Nanobody design against a DUF1641 domain-containing protein from Enterobacterales

Target sequence: MPAADIDVMWTKLLKEDAGSRKMILEEIHELIRDGEIETAKGMLRTLIKVTCGFPAISNEVGRNSKSIMRMLSPDTDPGVKAFMAVVKAAERQSLKML

Starting nanobody, numbered sequentially along the chain: QVQLVESGGGLVQTGGSLRLSCAASGRTSSISAMGWFRQAPGKEREFVSSISKAGVVTFYANSVKGRFTISRDNAKNTVYLQMNSLKAEDTAVYYCAALTDPFGVWFDEKDYDYWGQGTQVTVSS

Co-folded model of the target and the binder:
């Protein structure tokens, strides 16, 4: 695997391979279960960025994209309901990409 | 900061097995993936295997696939490399490494932020 642009490599892997999307989502769920929320936020933010994009999540959960991006930034502590709504939306969007 | 300490290296005969361990300490909550790299004398350091923080996602170099298994124990912040069916070409210093960017390139050493001191594995015939 060449040392290519990170966005190019992850975009190809996650947009083109449903199995990889499922593995990353399972990783995020396990991180949440283990209380590793900062890592989960980072992986979730990047997953959204390289797959469906923040506008799709914004449309589904009814929050503007900037609010969602801030929720997933490392220095925030979002409400559990809002955070989990974004997690669920990202999961549904990732499954639609088949 | 993160510290990584490898153990389990040694001398083993062709066909034998070893289990390497890598204990992580310090700010381990920042780690998104851990991996193993190896360097034989006079060669470039090469990727061996990597594992995600929760353990769901793993990668292996083609040269070790089917023979090596990476795993982790989250309670101990420790990653293991079970090396079976060892060959002379597996002789190298094995380095544990940790990556903080959740979407870094897990088989590219340039994306790893923290490194152990290495442990020698020698496979003799």
């Amino acid at each position: 695997m060449p040392a290519a642009d990170i966005d190019v490599m992850w975009t190809k892997l996650l947009k083109e391979d449903a199995g990889s999307r499922k593995m990353i989502l399972e990783e995020i769920h396990e991180l949440i279960r283990d209380g590793e929320i900062e890592t989960a936020k980072g992986m979730l933010r990047t997953l959204i960025k390289v797959t469906c994009g923040f506008p799709a999540i914004s449309n589904e959960v009814g929050r503007n994209s900037k609010s969602i991006m801030r929720m997933l930034s490392p220095d925030t502590d979002p409400g559990v309901k809002a955070f989990m709504a974004v997690v669920k939306a990202a999961e549904r969007q990732s499954l639609k990409m088949l | 900061q993160v510290q990584l300490v490898e153990s389990g290296g040694g001398l083993v005969q062709t066909g034998g097995s070893l289990r390497l361990s890598c204990a992580a300490s310090g700010r381990t909550s920042s780690i998104s993936a851990m991996g193993w790299f190896r360097q034989a004398p006079g060669k470039e350091r090469e990727f061996v295997s990597s594992i995600s923080k929760a353990g769901v996602v793993t990668f292996y170099a083609n040269s070790v696939k089917g023979r090596f298994t990476i795993s982790r124990d989250n309670a101990k912040n420790t990653v293991y490399l079970q090396m079976n069916s060892l060959k002379a070409e597996d002789t190298a210093v094995y380095y544990c490494a940790a990556l903080t960017d959740p979407f870094g390139v897990w088989f590219d050493e340039k994306d790893y932020d923290y490194w152990g001191q290495g442990t020698q594995v020698t496979v003799s015939s």

All structures and effects on binding were computed, and none was tested experimentally.

Mutant 1. The predicted interface for S32G/K53I was likely worse than that of the starting sequence, which remained the working design. Binder Ser32 had only grazed target Thr39, but Lys53 in CDR2 had hydrogen-bonded to it and formed a salt bridge with target Glu36. Isoleucine can make neither side-chain bond, a plausible cost, although the mutant could not be placed reliably.

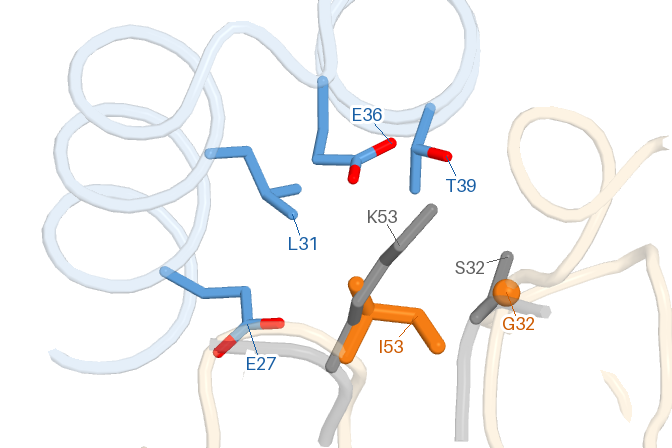
K53I and S32G near target Glu27, Leu31, Glu36 and Thr39, with old side chains gray, new ones orange and target residues blue. Only one of the repeated predictions is pictured each time, with dashes for its possible hydrogen bonds; only those that persist from model to model count as bonds in the text.

Mutant 2. Predicted binding after I31M/A54R was tentatively reduced. Binder Ile31 had been peripheral, whereas Ala54 had nestled against target Glu30 and Leu31, its backbone bonded to Glu27. Arginine may have been too large there, but the modeled complex was too uncertain to tell.

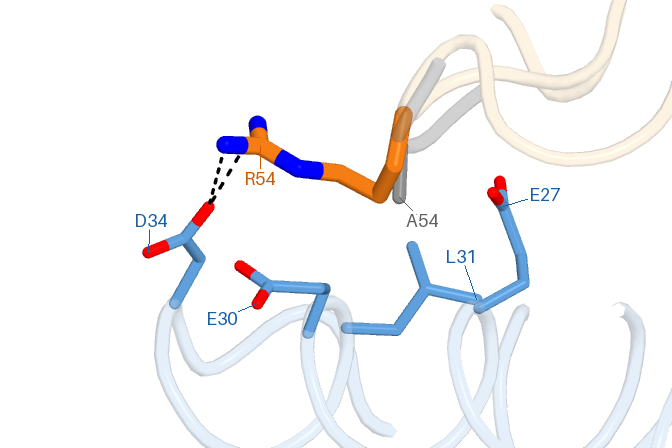
A54R with target Glu27, Glu30, Leu31 and Asp34.

Mutant 3. With G55W, the modeled association seemed to deteriorate sharply, and no dependable binding position emerged. Binder Gly55 had scarcely met target Glu27, but it lay among CDR2 residues whose backbones bonded to that glutamate. Glycine permits unusual backbone angles, which this turn may need.

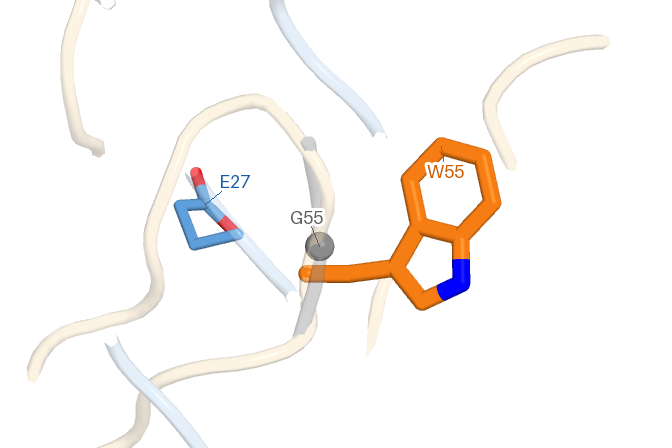
G55W beside target Glu27.

Mutant 4. The predicted interface for S52K was likely far worse than that of the working design. Binder Ser52 had hydrogen-bonded to target Glu27. The mutant's placement was unresolved, but lysine, despite its complementary charge, was probably too long for this close contact.

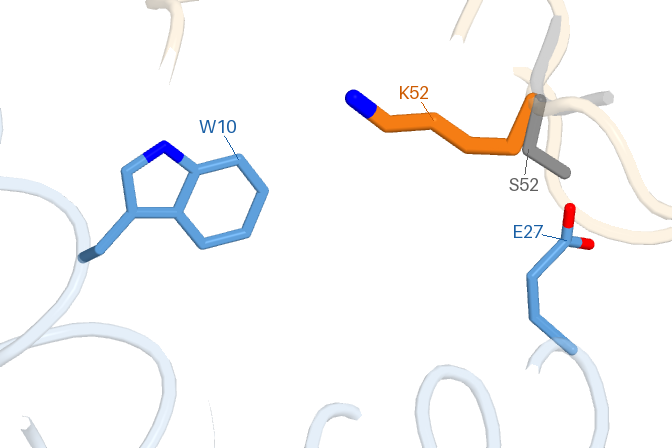
S52K laid onto the earlier design's pose, with target Trp10 and Glu27.

Mutant 5. Predicted binding after I31H/G104L was tentatively unchanged, and neither edit was kept. Binder His31 found no consistent partner. In CDR3, Leu104 only brushed target Ile6 and lacked the backbone hydrogen bond from Gly104 to target Trp10, while binder Pro102 left target Gly42. The contacts did not explain why these losses were tolerated.

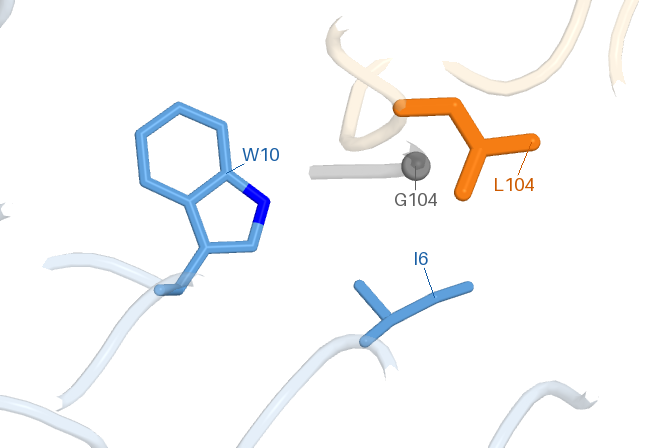
G104L with target Ile6 and Trp10.

Mutant 6. With G55E/D111E, the modeled association seemed to deteriorate, leaving no trustworthy arrangement. Binder Gly55 and Asp111 had made only marginal contact with target Glu27 and Ile6, respectively. Losing the glycine may again have strained the turn, though the edits were not separated.

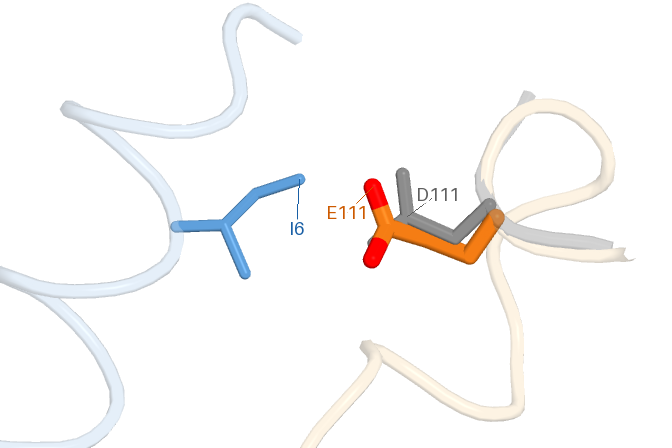
D111E near target Ile6.

Mutant 7. The predicted interface for F103V/G104V was likely equal to that of the working design, which was retained. Binder Phe103 had rested against target Trp10, Met43 and Thr46. The smaller valine kept only Thr46 and the backbone bond to Trp10. Binder Val104 lost its own bond to Trp10 but took over target Ile6 from binder Val105, perhaps compensating.

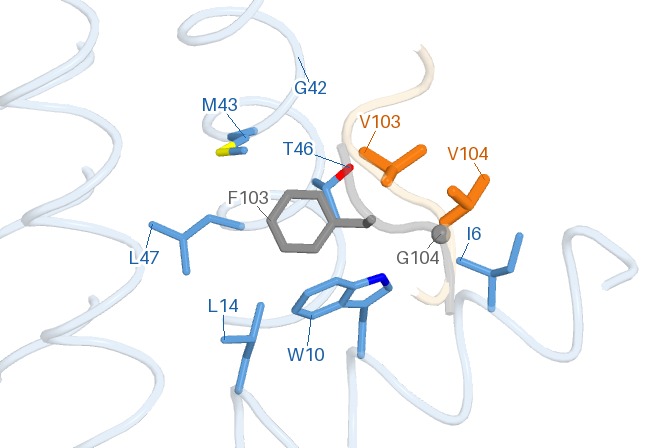
F103V and G104V with target Ile6, Trp10, Met43 and Thr46.

Mutant 8. Predicted binding after D101R was tentatively much improved, and this became the working design. Binder Asp101 had hardly reached target Ile6. Arginine hydrogen-bonded to the backbone of target Ala4 and Ile6 and lay against Asp7. Binder Pro102 and Phe103 also engaged target Asp5, although Val105 left Ile6. A long, positive hydrogen-bond donor probably suited this acidic N-terminal stretch better than aspartate did.

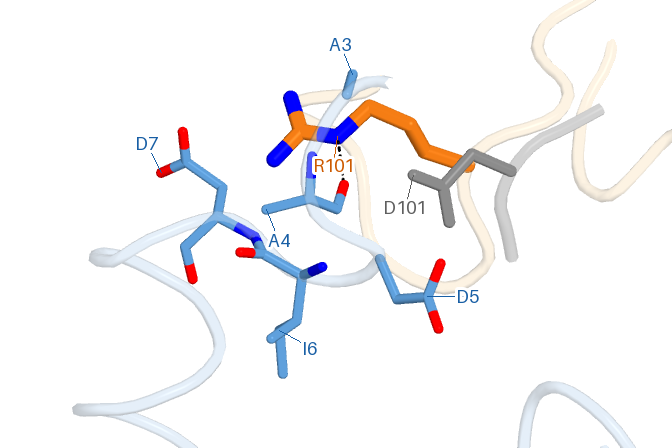
D101R with target Ala3 through Asp7.

Mutant 9. With A54H/F103N, the modeled association seemed to deteriorate greatly, and the binder's position became uncertain. Binder Phe103 had by then touched target Ile6, Trp10, Leu14, Ile24, Met43 and Thr46, a largely nonpolar patch ill suited to asparagine. Histidine may also have crowded the space Ala54 had filled beside target Glu30 and Leu31.

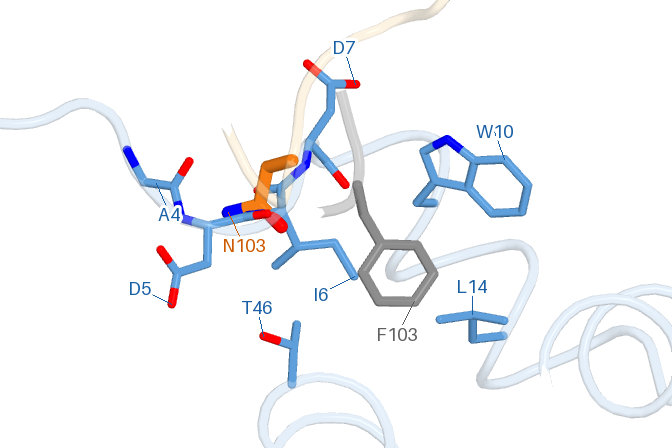
F103N laid onto the earlier design's pose, with target Ile6, Trp10, Leu14 and Thr46.

Mutant 10. The predicted interface for V56K/V105N was likely better than that of the working design, and both edits were carried forward. Binder Lys56 gave up valine's contact with target Met23 but stayed against Glu26, Glu27 and Glu30, where positive charge may have helped even without a salt bridge. Binder Asn105 touched target Asp7, as valine had. Binder Gly55 gained a backbone bond to Glu27, while Ser29 lost one to target Thr39.

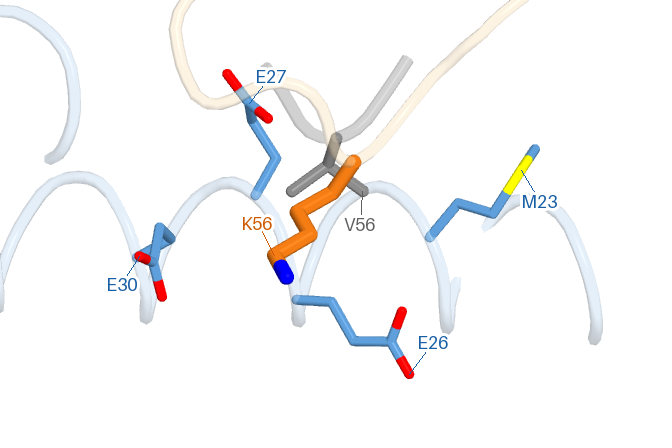
V56K with target Met23, Glu26, Glu27 and Glu30.

Mutant 11. Predicted binding after S32H was tentatively unchanged, so the edit was dropped. In CDR1, the larger histidine leaned on target Thr39, which serine had only skimmed. Binder Pro102 lost target Met43, possibly canceling the gain.

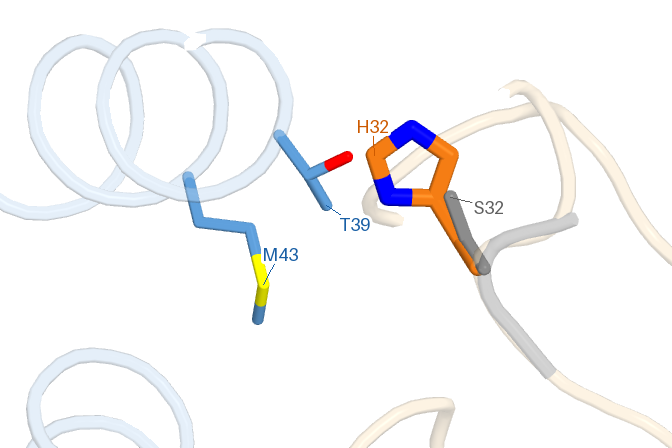
S32H with target Thr39 and Met43.

Mutant 12. With P102V/F103M, the modeled association seemed to improve, giving a new working design. Binder Val102 covered target Thr39, Gly42 and Met43, where proline had touched only Met43. Binder Met103 kept target Trp10, Ile24, Met43 and Thr46 but lost Ile6 and Leu14, and its backbone bonded to Trp10 instead of Asp7. Binder Lys53 lost its bond to Thr39. Together, the two nonpolar side chains may have fitted the helical surface better.

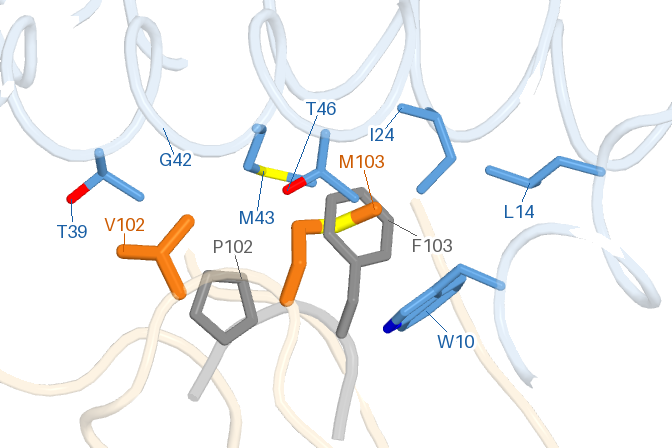
F103M and P102V with target Trp10, Ile24, Thr39, Gly42, Met43 and Thr46.

Mutant 13. The predicted interface for K56R was likely equal to that of the working design, and lysine stayed. Arginine preserved the contacts with target Glu26, Glu27 and Glu30 and added a salt bridge to Glu30. The lack of benefit suggested that either positive residue sufficed.

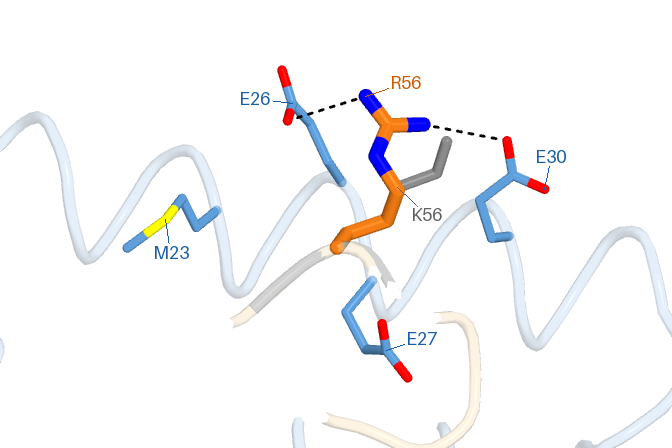
K56R with target Glu26, Glu27 and Glu30.

Mutant 14. Predicted binding after A54G/T58I was tentatively reduced. Binder Gly54 kept the backbone bond to target Glu27 but, lacking alanine's methyl group, lost Glu30 and Leu31. Binder Ile58 made no lasting contact where threonine had grazed target Met23, and Phe107 left target Leu13. The lost packing was a plausible cause.

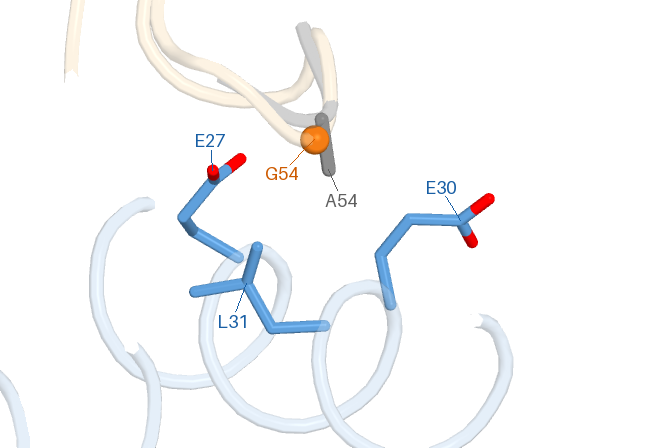
A54G with target Glu27, Glu30 and Leu31.

Mutant 15. With F59E/R101F, the modeled association seemed to deteriorate. Binder Phe59 had lain against target Trp10, whereas glutamate merely brushed Leu13, and binder Phe107 lost Leu13. Binder Phe101 touched target Ile6, as arginine had by this stage, but carried no charge. Losing either the aromatic contact or the positive charge could have mattered.

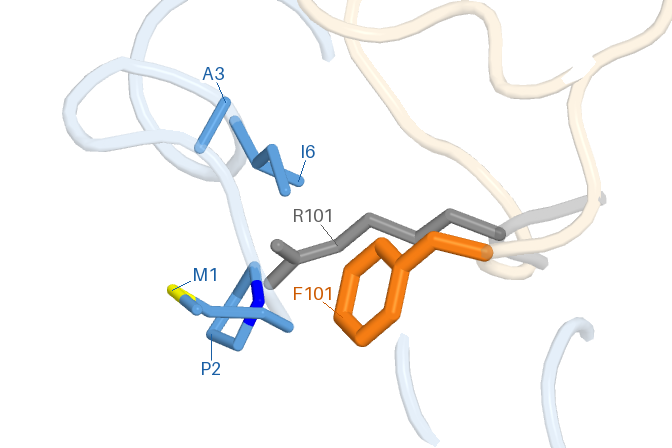
R101F with target Met1, Pro2, Ala3 and Ile6.

Mutant 16. The predicted interface for R101W/M103R was likely far worse than that of the working design. Binder Trp101 lost arginine's contact with target Ile6 and found no stable replacement. Binder Arg103 formed a salt bridge with target Asp7, but gave up methionine's packing against Trp10, Ile24 and Met43 and approached the like-charged Lys49. These costs probably outweighed the new bridge.

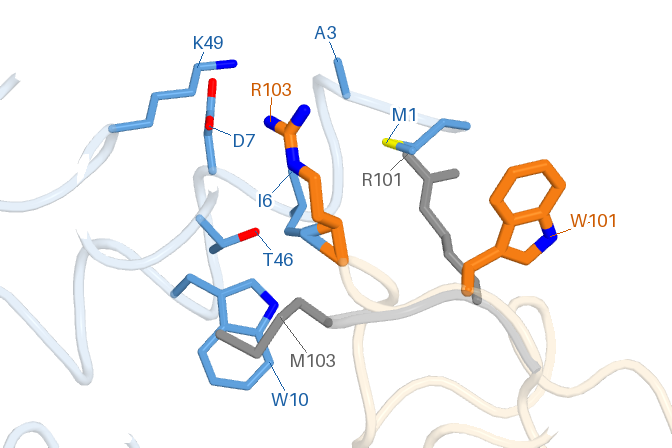
M103R and R101W with target Ile6, Asp7, Trp10, Thr46 and Lys49.

The best design was mutant 12, carrying V56K/D101R/P102V/F103M/V105N. Its interface was confidently modeled and predicted to be far better than the starting one.

Final sequence: QVQLVESGGGLVQTGGSLRLSCAASGRTSSISAMGWFRQAPGKEREFVSSISKAGKVTFYANSVKGRFTISRDNAKNTVYLQMNSLKAEDTAVYYCAALTRVMGNWFDEKDYDYWGQGTQVTVSS

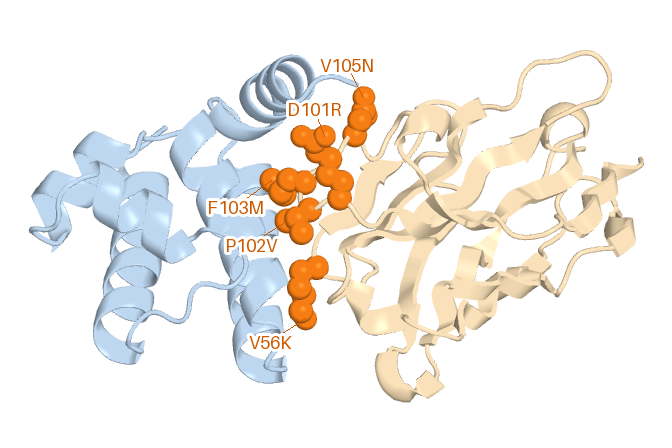
The final complex, with the target pale blue, the binder pale orange and side chains that differ from the start as orange spheres.

The predictions favored a compact CDR2 turn that bonded to target Glu27 through binder Ser52 and the backbone of residues 53 to 56. Small residues suited this turn: Ser52, Ala54 and Gly55. Positive side chains suited its acidic surroundings, with binder Lys53 at target Glu36 and lysine or arginine at 56 beside target Glu26 and Glu30.

In CDR3, the predictions favored arginine at 101 near the target's N-terminus, the clearest single gain. They also favored nonpolar residues at 102 and 103, best as valine and methionine together, against target Trp10, Ile24, Thr39, Met43 and Thr46. Binder Phe59, Trp106 and Phe107 added aromatic contacts around target Met9, Trp10 and Leu13, while CDR1 edits brought no gain.

The clearest edits to avoid were lysine at binder position 52 and tryptophan at 55. Evidence from paired edits also weighed against replacing Lys53, Ala54 or Phe59, against aromatic residues at 101, and against polar or charged residues at 103.